# Mutations in a nanobody against a universal stress protein from Actinomycetes

The surface that this nanobody covers is mostly one face of a helix, rich in alanine and therefore shallow, with glutamates towards its ends. Beside it lie a loop and a short strand that offer leucine, proline and exposed backbone. The target belongs to the universal stress protein family of Actinomycetes, and the sequence used may be a single domain of it. Both the structures and the effects on binding described here are outputs of prediction models; none has been measured in the laboratory.

Target sequence: MPTPALPDLLTDALVVAVDDSKPAREALRFARQLAAGLGRPLAVVSVWNYVNSPQPAGSKDTAPSEAAWQAEAEGRLAALLAEEAPEPDDEEPAEQPVGQEPVELQPVVLHGNTTPVLLEVSRRAAHLVIGSRGRGGFAGMLLGSTSDSMVRHAACPVTVVRTPATVGSTG

Starting nanobody sequence: QVQLVESGGGLVQAEGSLRLSCLVSGDIKNLIAMGWYRQAPGKQREFVARIISHGPIEYADSVRGRFTISKDNSKKTLYLQMGSLQPEDTAVYYCRLYATRTYWGQGTQVTVSS

Computed backbone of the complex, before any changes:
């Protein structure tokens, strides 16, 4: 079984892995702050597969092509990033020079099973940021299966971002 | 180097139409979204319309049904077709590309007279 080829941009990269869950959005926000503080680009990785990912709209009576699955996953990641974009009054104004920006984002959409793919990413990345849980997490769970596996087996430093306590909680 | 140049603004009477263009030069990597924002005198810059890469087209409620965003990849141009213009649409209109980096154009003035 061939190992998927990873883009060269992941080598020595600061990486955040995301899905459409609330913990992933918190991880993305943290990773942006980290990248800004370090003056480094941020690679934003999402992983899709035929079993767990939303199926793209296809032709009647035919299965969607792999390219259609990839495009759907790319659209989902783009939508997430657009929703999480900084407010316009916090962004570069029209007169701000090109090349002066807080964080360079590099979206990356990979195909495969999430945990094996992210382990492979960790062999290339300088640092991996992940949420404590994914879409399958539940209240009371400390770590989802993917984040638990990354803590145990990733080949690079890992930051697990926990969902902040609600207003009125005591520390 | 990426540059965005807006054109097509001007003076138009109420109920008129204008089409704005945004010419993109340079290589765009990792396009997330491309769209239009506007800033009226004394107001904050506000969202108008955008095309999400491989995703939906989105409009601000104030322009839905009157404005149409589109793009022509072969000409590297983003368009905003504005119809049924009202004096409240008077603003500087900015093209924005959200990609590896965020890019803004310099803006084009649209003035709608009563």
């Amino acid at each position: 079984m061939p190992t998927p080829a990873l883009p060269d941009l992941l080598t020595d990269a600061l990486v955040v892995a995301v899905d459409d869950s609330k913990p992933a959005r918190e991880a993305l926000r943290f990773a942006r702050q980290l990248a800004a503080g370090l003056g480094r680009p941020l690679a934003v990785v999402s992983v899709w597969n035929y079993v767990n990912s939303p199926q793209p709209a296809g032709s009647k009576d035919t299965a969607p092509s792999e390219a259609a699955w990839q495009a759907e996953a790319e659209g989902r990641l783009a939508a997430l990033l657009a929703e999480e974009a900084p407010e316009p009054d916090d962004e570069e104004p029209a007169e701000q020079p090109v090349g002066q920006e807080p964080v360079e984002l590099q979206p990356v959409v990979l195909h495969g099973n999430t945990t094996p793919v992210l382990l492979e990413v960790s062999r290339r990345a300088a640092h991996l940021v992940i949420g404590s849980r994914g879409r399958g997490g539940f209240a009371g769970m400390l770590l989802g299966s993917t984040s638990d596996s990354m803590v145990r087996h990733a080949a690079c430093p890992v930051t697990v971002v926990r969902t902040p306590a609600t207003v009125g909680s005591t520390g | 180097q990426v540059q965005l140049v807006e054109s097509g603004g001007g003076l138009v009477q109420a109920e008129g139409s204008l089409r704005l263009s945004c010419l993109v030069s340079g290589d765009i990597k990792n396009l997330i979204a491309m769209g239009w924002y506007r800033q009226a005198p004394g107001k904050q810059r506000e969202f108008v319309a955008r095309i999400i890469s491989h995703g939906p087209i989105e409009y601000a409620d104030s322009v839905r049904g009157r404005f149409t965003i589109s793009k022509d990849n072969s000409k590297k141009t983003l368009y905003l077709q504005m119809g049924s213009l009202q004096p409240e649409d008077t603003a500087v209109y900015y093209c924005r590309l959200y990609a590896t980096r965020t890019y803004w154009g310099q803006g084009t003035q649209v003035t709608v007279s009563s």

Residues are numbered sequentially along each chain. In the starting model, the first binding loop (CDR1) places the binder's Asn30 on target Pro107 and its Ile32 among target Ala78, Leu81 and Pro107. From CDR2, Arg50 lies against Ala82, Ile52 against Ala78 and Ala79, and His54 against Ala71 and Glu74, with a hydrogen bond to Glu74. In CDR3, Tyr98 reaches Arg32, Leu81, Ala82, Ala85 and Leu105, Thr100 sits by Glu104 and Leu105, and Arg101 forms a salt bridge with Glu104. Each candidate below is compared with the parent, meaning the best predicted design at that point.

## Threonine 100 to isoleucine

With threonine 100 to isoleucine, predicted binding weakens, and the starting design remains the parent. Thr100, in CDR3, rests against target Glu104 and pairs backbone to backbone with Leu105. The model gives Ile100 no reliable placement. A likely reason is that a greasy side chain suits the neighbourhood of a charged glutamate less well than a small polar one.

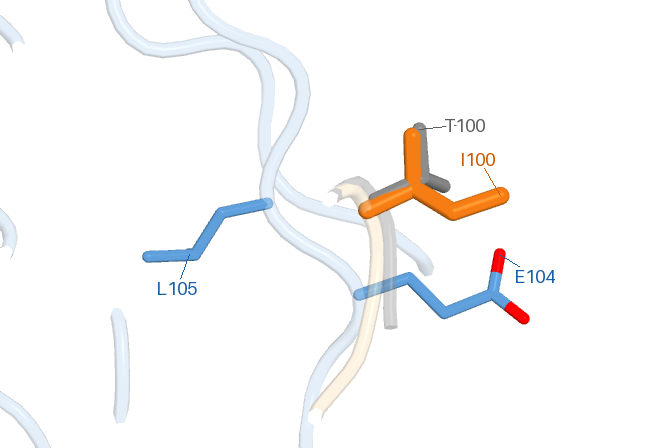
Close-up of threonine 100 to isoleucine, with the old side chain in gray, the new one in orange and target residues Glu104 and Leu105 in blue. Each close-up shows one of several predicted models, with close polar atoms joined by dashes; the text counts only contacts that most of the models share.

## Isoleucine 52 to leucine

For binding to the target, isoleucine 52 to leucine is predicted to be harmful, and the parent is unchanged. Ile52, in CDR2, lies on target Ala78 and Ala79. Leucine is equally hydrophobic and almost the same size, yet its position cannot be modelled with confidence. The shape of the side chain, rather than its greasiness, may be what matters here.

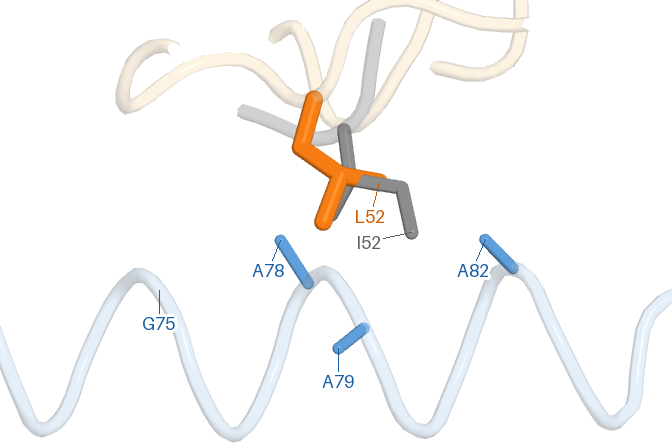
Close-up of isoleucine 52 to leucine, with target residues Gly75, Ala78, Ala79 and Ala82.

## Isoleucine 52 to tryptophan

The entry for the isoleucine 52 to tryptophan variant reads as an impaired binder by prediction, so Ile52 stays. The same contacts with target Ala78 and Ala79 are at stake, and again the new side chain has no dependable pose. Tryptophan is much larger than isoleucine, and its bulk is probably hard to fit where Ile52 sits close to the helix.

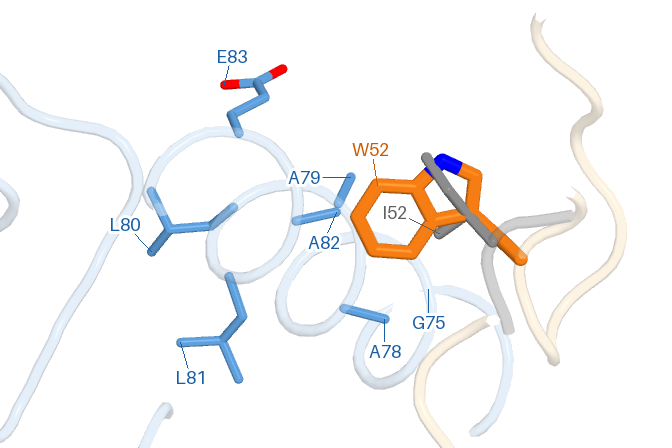
Isoleucine 52 to tryptophan, with the variant laid onto the earlier design's pose and target residues Gly75, Ala78, Ala79, Leu80, Leu81, Ala82 and Glu83 drawn.

## Arginine 50 to asparagine

Target engagement with arginine 50 to asparagine is predicted to be reduced relative to the parent, which is kept. Arg50, at the start of CDR2, stretches along target Ala82. Asparagine is shorter and uncharged, and the model does not place it confidently. The loss of reach is a plausible cause.

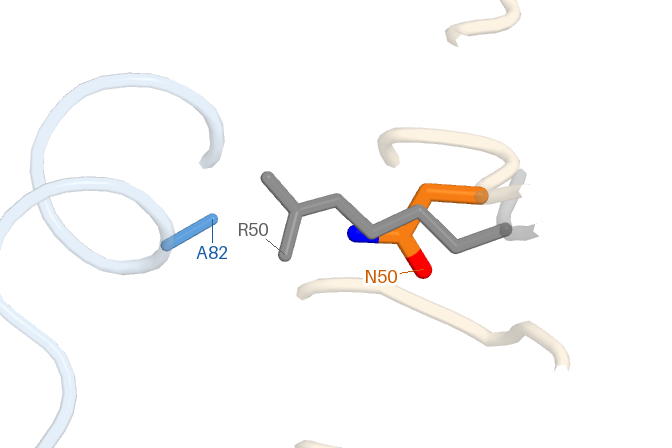
Close-up of arginine 50 to asparagine, with target residue Ala82.

## Histidine 54 to arginine

With histidine 54 to arginine, predicted binding holds roughly steady, and the parent keeps its histidine. His54, in CDR2, touches target Ala71 and Glu74 and hydrogen-bonds to Glu74. Arg54 gives up Ala71 but forms a salt bridge with Glu74. The gain in charge pairing may simply offset the lost contact.

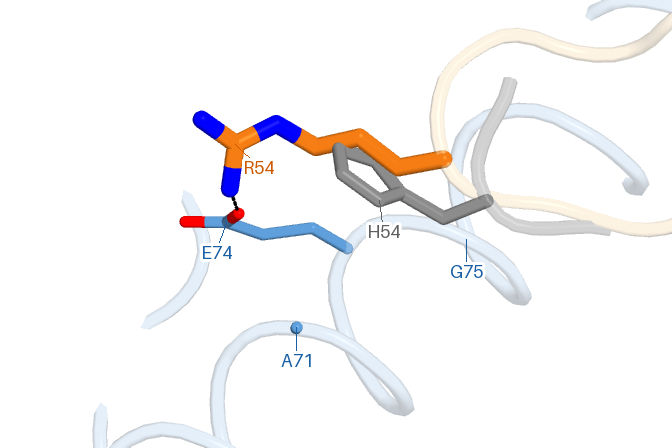
Close-up of histidine 54 to arginine, with target residues Ala71, Glu74 and Gly75.

## Serine 53 to tyrosine

For binding to the target, serine 53 to tyrosine is predicted to be strongly beneficial, and this candidate becomes the new parent. Ser53, in CDR2, only grazes target Glu74, Gly75 and Ala78, and Tyr53 appears to do no more. The one recorded gain lies elsewhere, where the binder's Ile32 now also meets target Ala82. These contacts do not account for so large an effect. Tyrosine does bring size and an aromatic ring to the edge of the helix, which may help in ways the contacts miss.

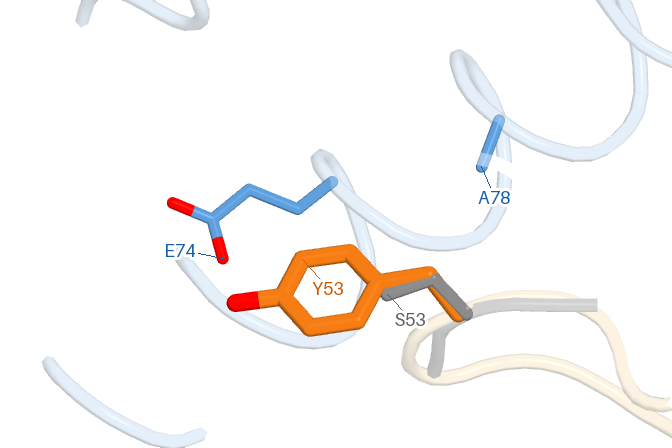
Close-up of serine 53 to tyrosine, with target residues Glu74 and Ala78.

## Tyrosine 98 to asparagine

The entry for the tyrosine 98 to asparagine variant, built on the Tyr53 parent, is that of a severely impaired binder by prediction, and it is not carried forward. Tyr98, in CDR3, hydrogen-bonds to target Arg32 and packs among Leu81, Ala82, Ala85 and Leu105. Asn98 has no trustworthy placement. Asparagine is small and lacks the ring, so it probably cannot fill the space that tyrosine occupies among these hydrophobic residues.

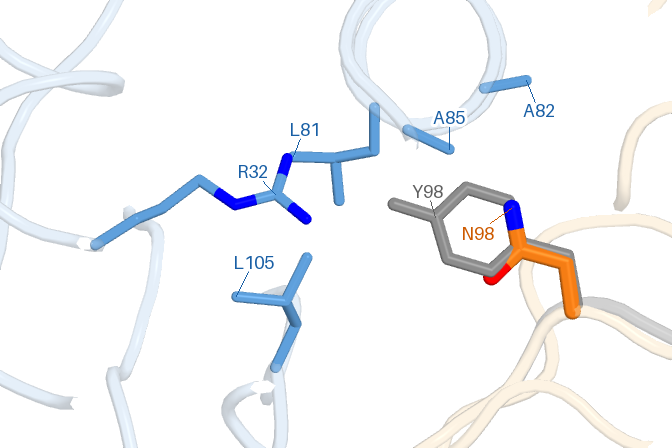
Close-up of tyrosine 98 to asparagine, with target residues Arg32, Leu81, Ala82, Ala85 and Leu105.

## Asparagine 30 to methionine

Target engagement with asparagine 30 to methionine is predicted to be reduced relative to the parent, which stands. Asn30, in CDR1, sits on target Pro107. Met30 keeps that contact and adds Gln106, while the binder's Ile32 also gains Pro107. The outcome therefore runs against the contact list. One possibility is that this position favours a polar side chain over a greasy one, even when the greasy one touches more.

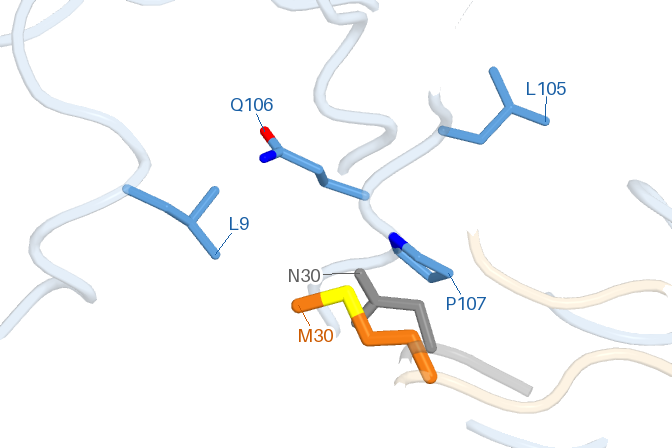
Close-up of asparagine 30 to methionine, with target residues Leu9, Leu105, Gln106 and Pro107.

## Arginine 50 to tyrosine

With arginine 50 to tyrosine, predicted binding weakens greatly, and Arg50 is retained. The contact in question is again the one with target Ala82, and the model finds no convincing position for Tyr50. Tyrosine replaces a long, flexible, positively charged chain with a rigid ring, a poor substitute if both reach and charge count here.

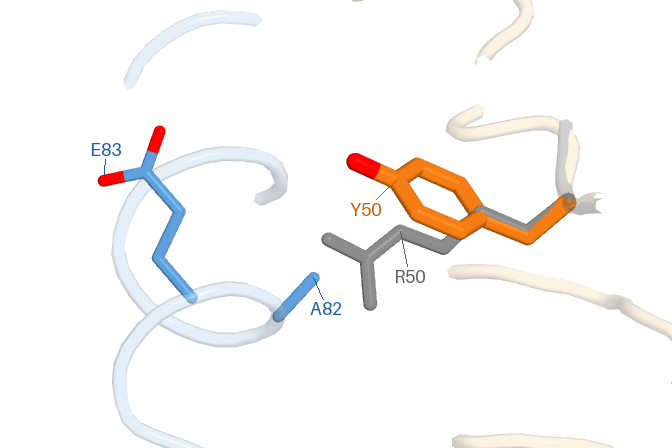
Arginine 50 to tyrosine, with the variant laid onto the earlier design's pose and target residues Ala82 and Glu83 drawn.

## Glycine 55 to arginine

For binding to the target, glycine 55 to arginine is predicted to be severely harmful, and the parent does not change. Gly55, in CDR2, comes only lightly against target Gly75. Arg55 cannot be placed with confidence. Where glycine lies this near the helix, a long side chain probably has too little room.

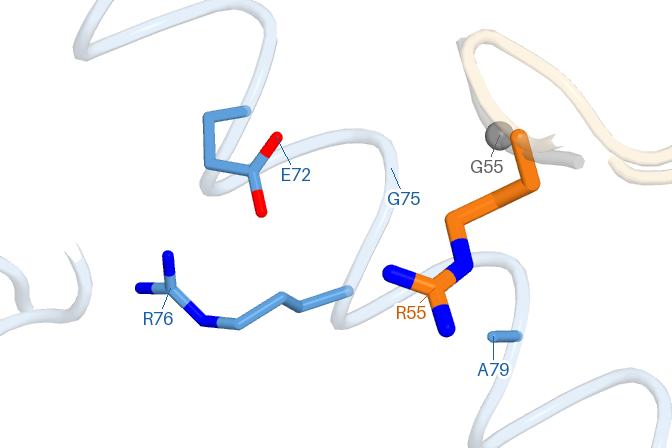
Close-up of glycine 55 to arginine, with target residues Glu72, Gly75, Arg76 and Ala79.

## Arginine 50 to lysine

The entry for the arginine 50 to lysine variant is again an impaired binder by prediction, and the parent keeps its arginine. Lys50 retains the positive charge, but its contact with target Ala82 becomes slight. Elsewhere, the binder's Arg101 loses a salt bridge with target Glu101. Charge alone evidently does not replace arginine in the model, and lysine's smaller end group may be part of the reason.

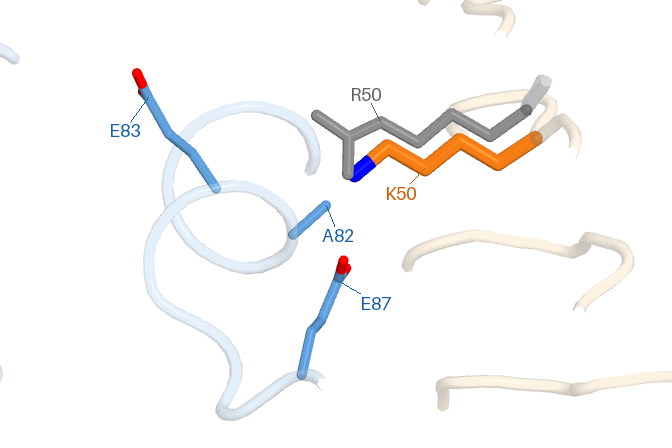
Close-up of arginine 50 to lysine, with target residues Ala82, Glu83 and Glu87.

## Threonine 100 to isoleucine, beside tyrosine 53

Target engagement with threonine 100 to isoleucine, now tested in the Tyr53 parent, is predicted to be greatly reduced, and Thr100 remains. As in the original background, the residue leaves its place by target Glu104 and Leu105 for a pose the model cannot settle. The same inference holds: a greasy side chain appears unsuited to this polar spot.

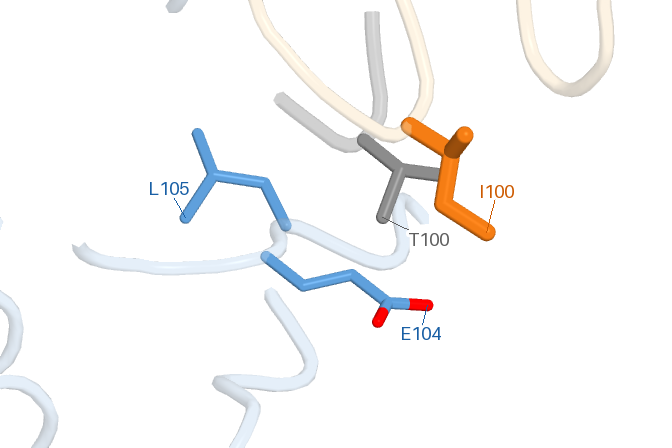
Close-up of threonine 100 to isoleucine in the Tyr53 background, with target residues Glu104 and Leu105.

## Threonine 100 to serine

With threonine 100 to serine, predicted binding improves, and Ser100 joins Tyr53 in the new parent. The backbone pairing with target Leu105 survives. The serine side chain adds a hydrogen bond to the backbone of Leu105, while the packing on Glu104 is no longer registered. Serine keeps threonine's hydroxyl group but is smaller, which may let it sit better against the strand.

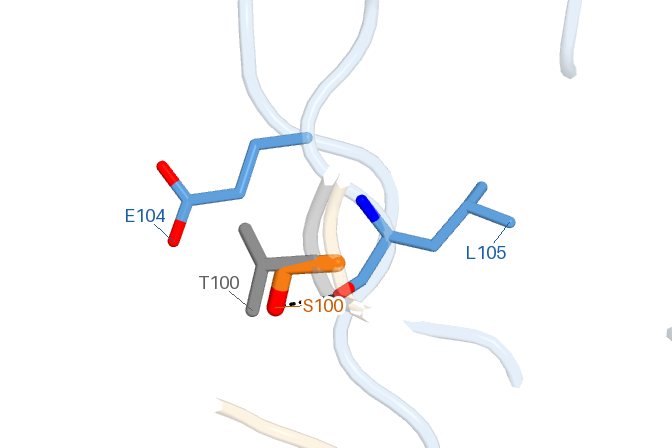
Close-up of threonine 100 to serine, with target residues Glu104 and Leu105.

## Serine 100 to phenylalanine

For binding to the target, serine 100 to phenylalanine is predicted to be severely harmful, and the parent keeps Ser100. The serine's side-chain hydrogen bond to the backbone of target Leu105 cannot be made by phenylalanine, whose own pose is uncertain. A large ring with no polar group is likely both too bulky and too greasy here.

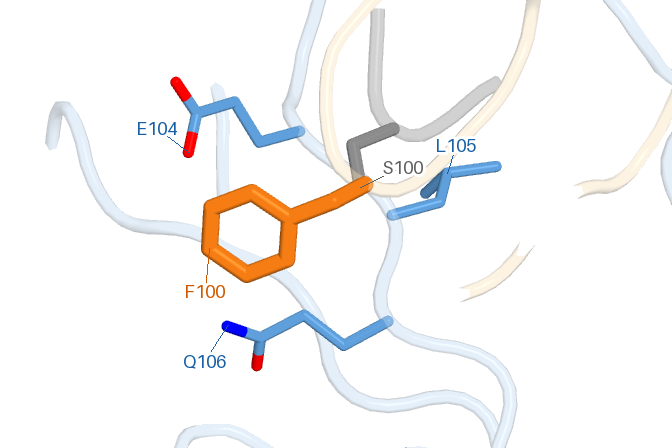
Close-up of serine 100 to phenylalanine, with target residues Glu104, Leu105 and Gln106.

## Threonine 102 to aspartate

The entry for the threonine 102 to aspartate variant is an improved binder by prediction, and Asp102 is carried forward with Tyr53 and Ser100. Thr102, late in CDR3, makes only marginal contact with target Glu91, and Asp102 has no lasting contact at all. The changes are in its neighbours. The binder's Arg96 gains a side-chain hydrogen bond to the backbone of target Pro86, and Tyr98 moves onto Pro86 while giving up its contacts with Leu81. The benefit therefore seems indirect, and its cause remains open.

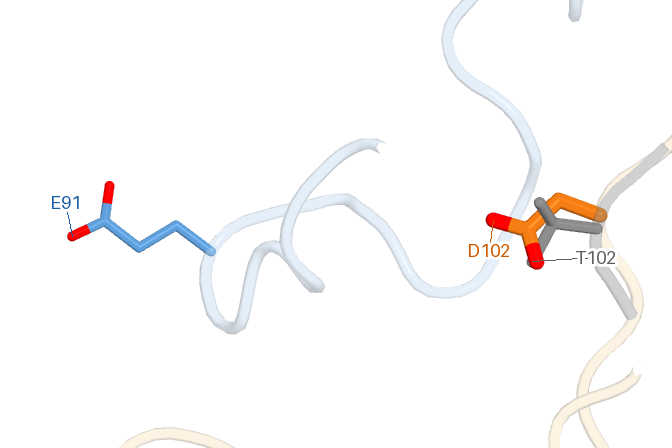
Close-up of threonine 102 to aspartate, with target residue Glu91.

## Asparagine 30 to isoleucine

Target engagement with asparagine 30 to isoleucine is predicted to be greatly reduced relative to the parent, which is retained. Ile30 loses its hold on target Pro107, and the binder's Leu31 takes over that contact. Further away, Ile32 leaves Ala78, Tyr98 leaves Pro86, and Ser100 loses its side-chain hydrogen bond to the backbone of Leu105. As with methionine, a greasy side chain appears to be a poor exchange for asparagine.

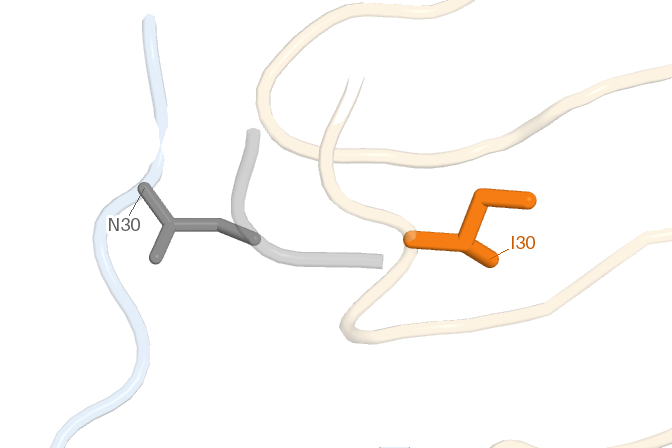
Asparagine 30 to isoleucine, with the old binder laid onto the new pose and no target residue close enough to be drawn.

## The resulting design

The best predicted design carries serine 53 to tyrosine, threonine 100 to serine and threonine 102 to aspartate, and is predicted to bind far better than the starting nanobody.

Final nanobody sequence: QVQLVESGGGLVQAEGSLRLSCLVSGDIKNLIAMGWYRQAPGKQREFVARIIYHGPIEYADSVRGRFTISKDNSKKTLYLQMGSLQPEDTAVYYCRLYASRDYWGQGTQVTVSS

Its modelled interface is confident. The CDR contacts with the helix and strand are joined by framework residues: the binder's Tyr37, Arg45 and Trp104 meet target Pro88, and Gln44 and Arg45 reach Asp90.

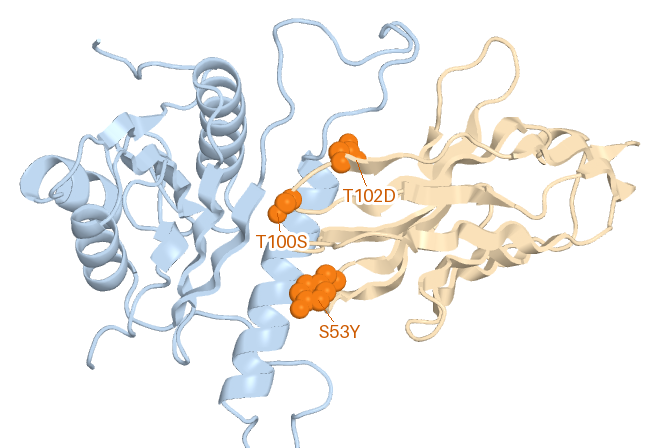
The whole final complex, with the target in pale blue, the binder in pale orange and the side chains that differ from the start as orange spheres.

## What this target wants from a binder

The predictions favour a binder that lies closely on the alanine-rich helix and fixes its edges with polar contacts. Over Ala78 and Ala79, position 52 favours isoleucine; both leucine and tryptophan are predicted to weaken binding. Beside Ala82, position 50 favours arginine, since asparagine, tyrosine and even lysine all fall short. Position 98 calls for a large aromatic residue that can also hydrogen-bond, though asparagine is the only alternative tested.

At the strand, position 100 favours a small side chain with a hydroxyl group. Serine is preferred to threonine, while isoleucine and phenylalanine are best avoided. Position 30, near Pro107, favours asparagine over the greasy methionine and isoleucine. Facing Glu74, position 54 accepts histidine or arginine about equally.

Around the helix edge, the model favours tyrosine at position 53 but not arginine in place of Gly55, so added bulk is not welcome everywhere. Tyrosine 53 and aspartate 102 are each supported by a single comparison, and their direct contacts explain neither gain. They are better treated as observations to test than as general rules.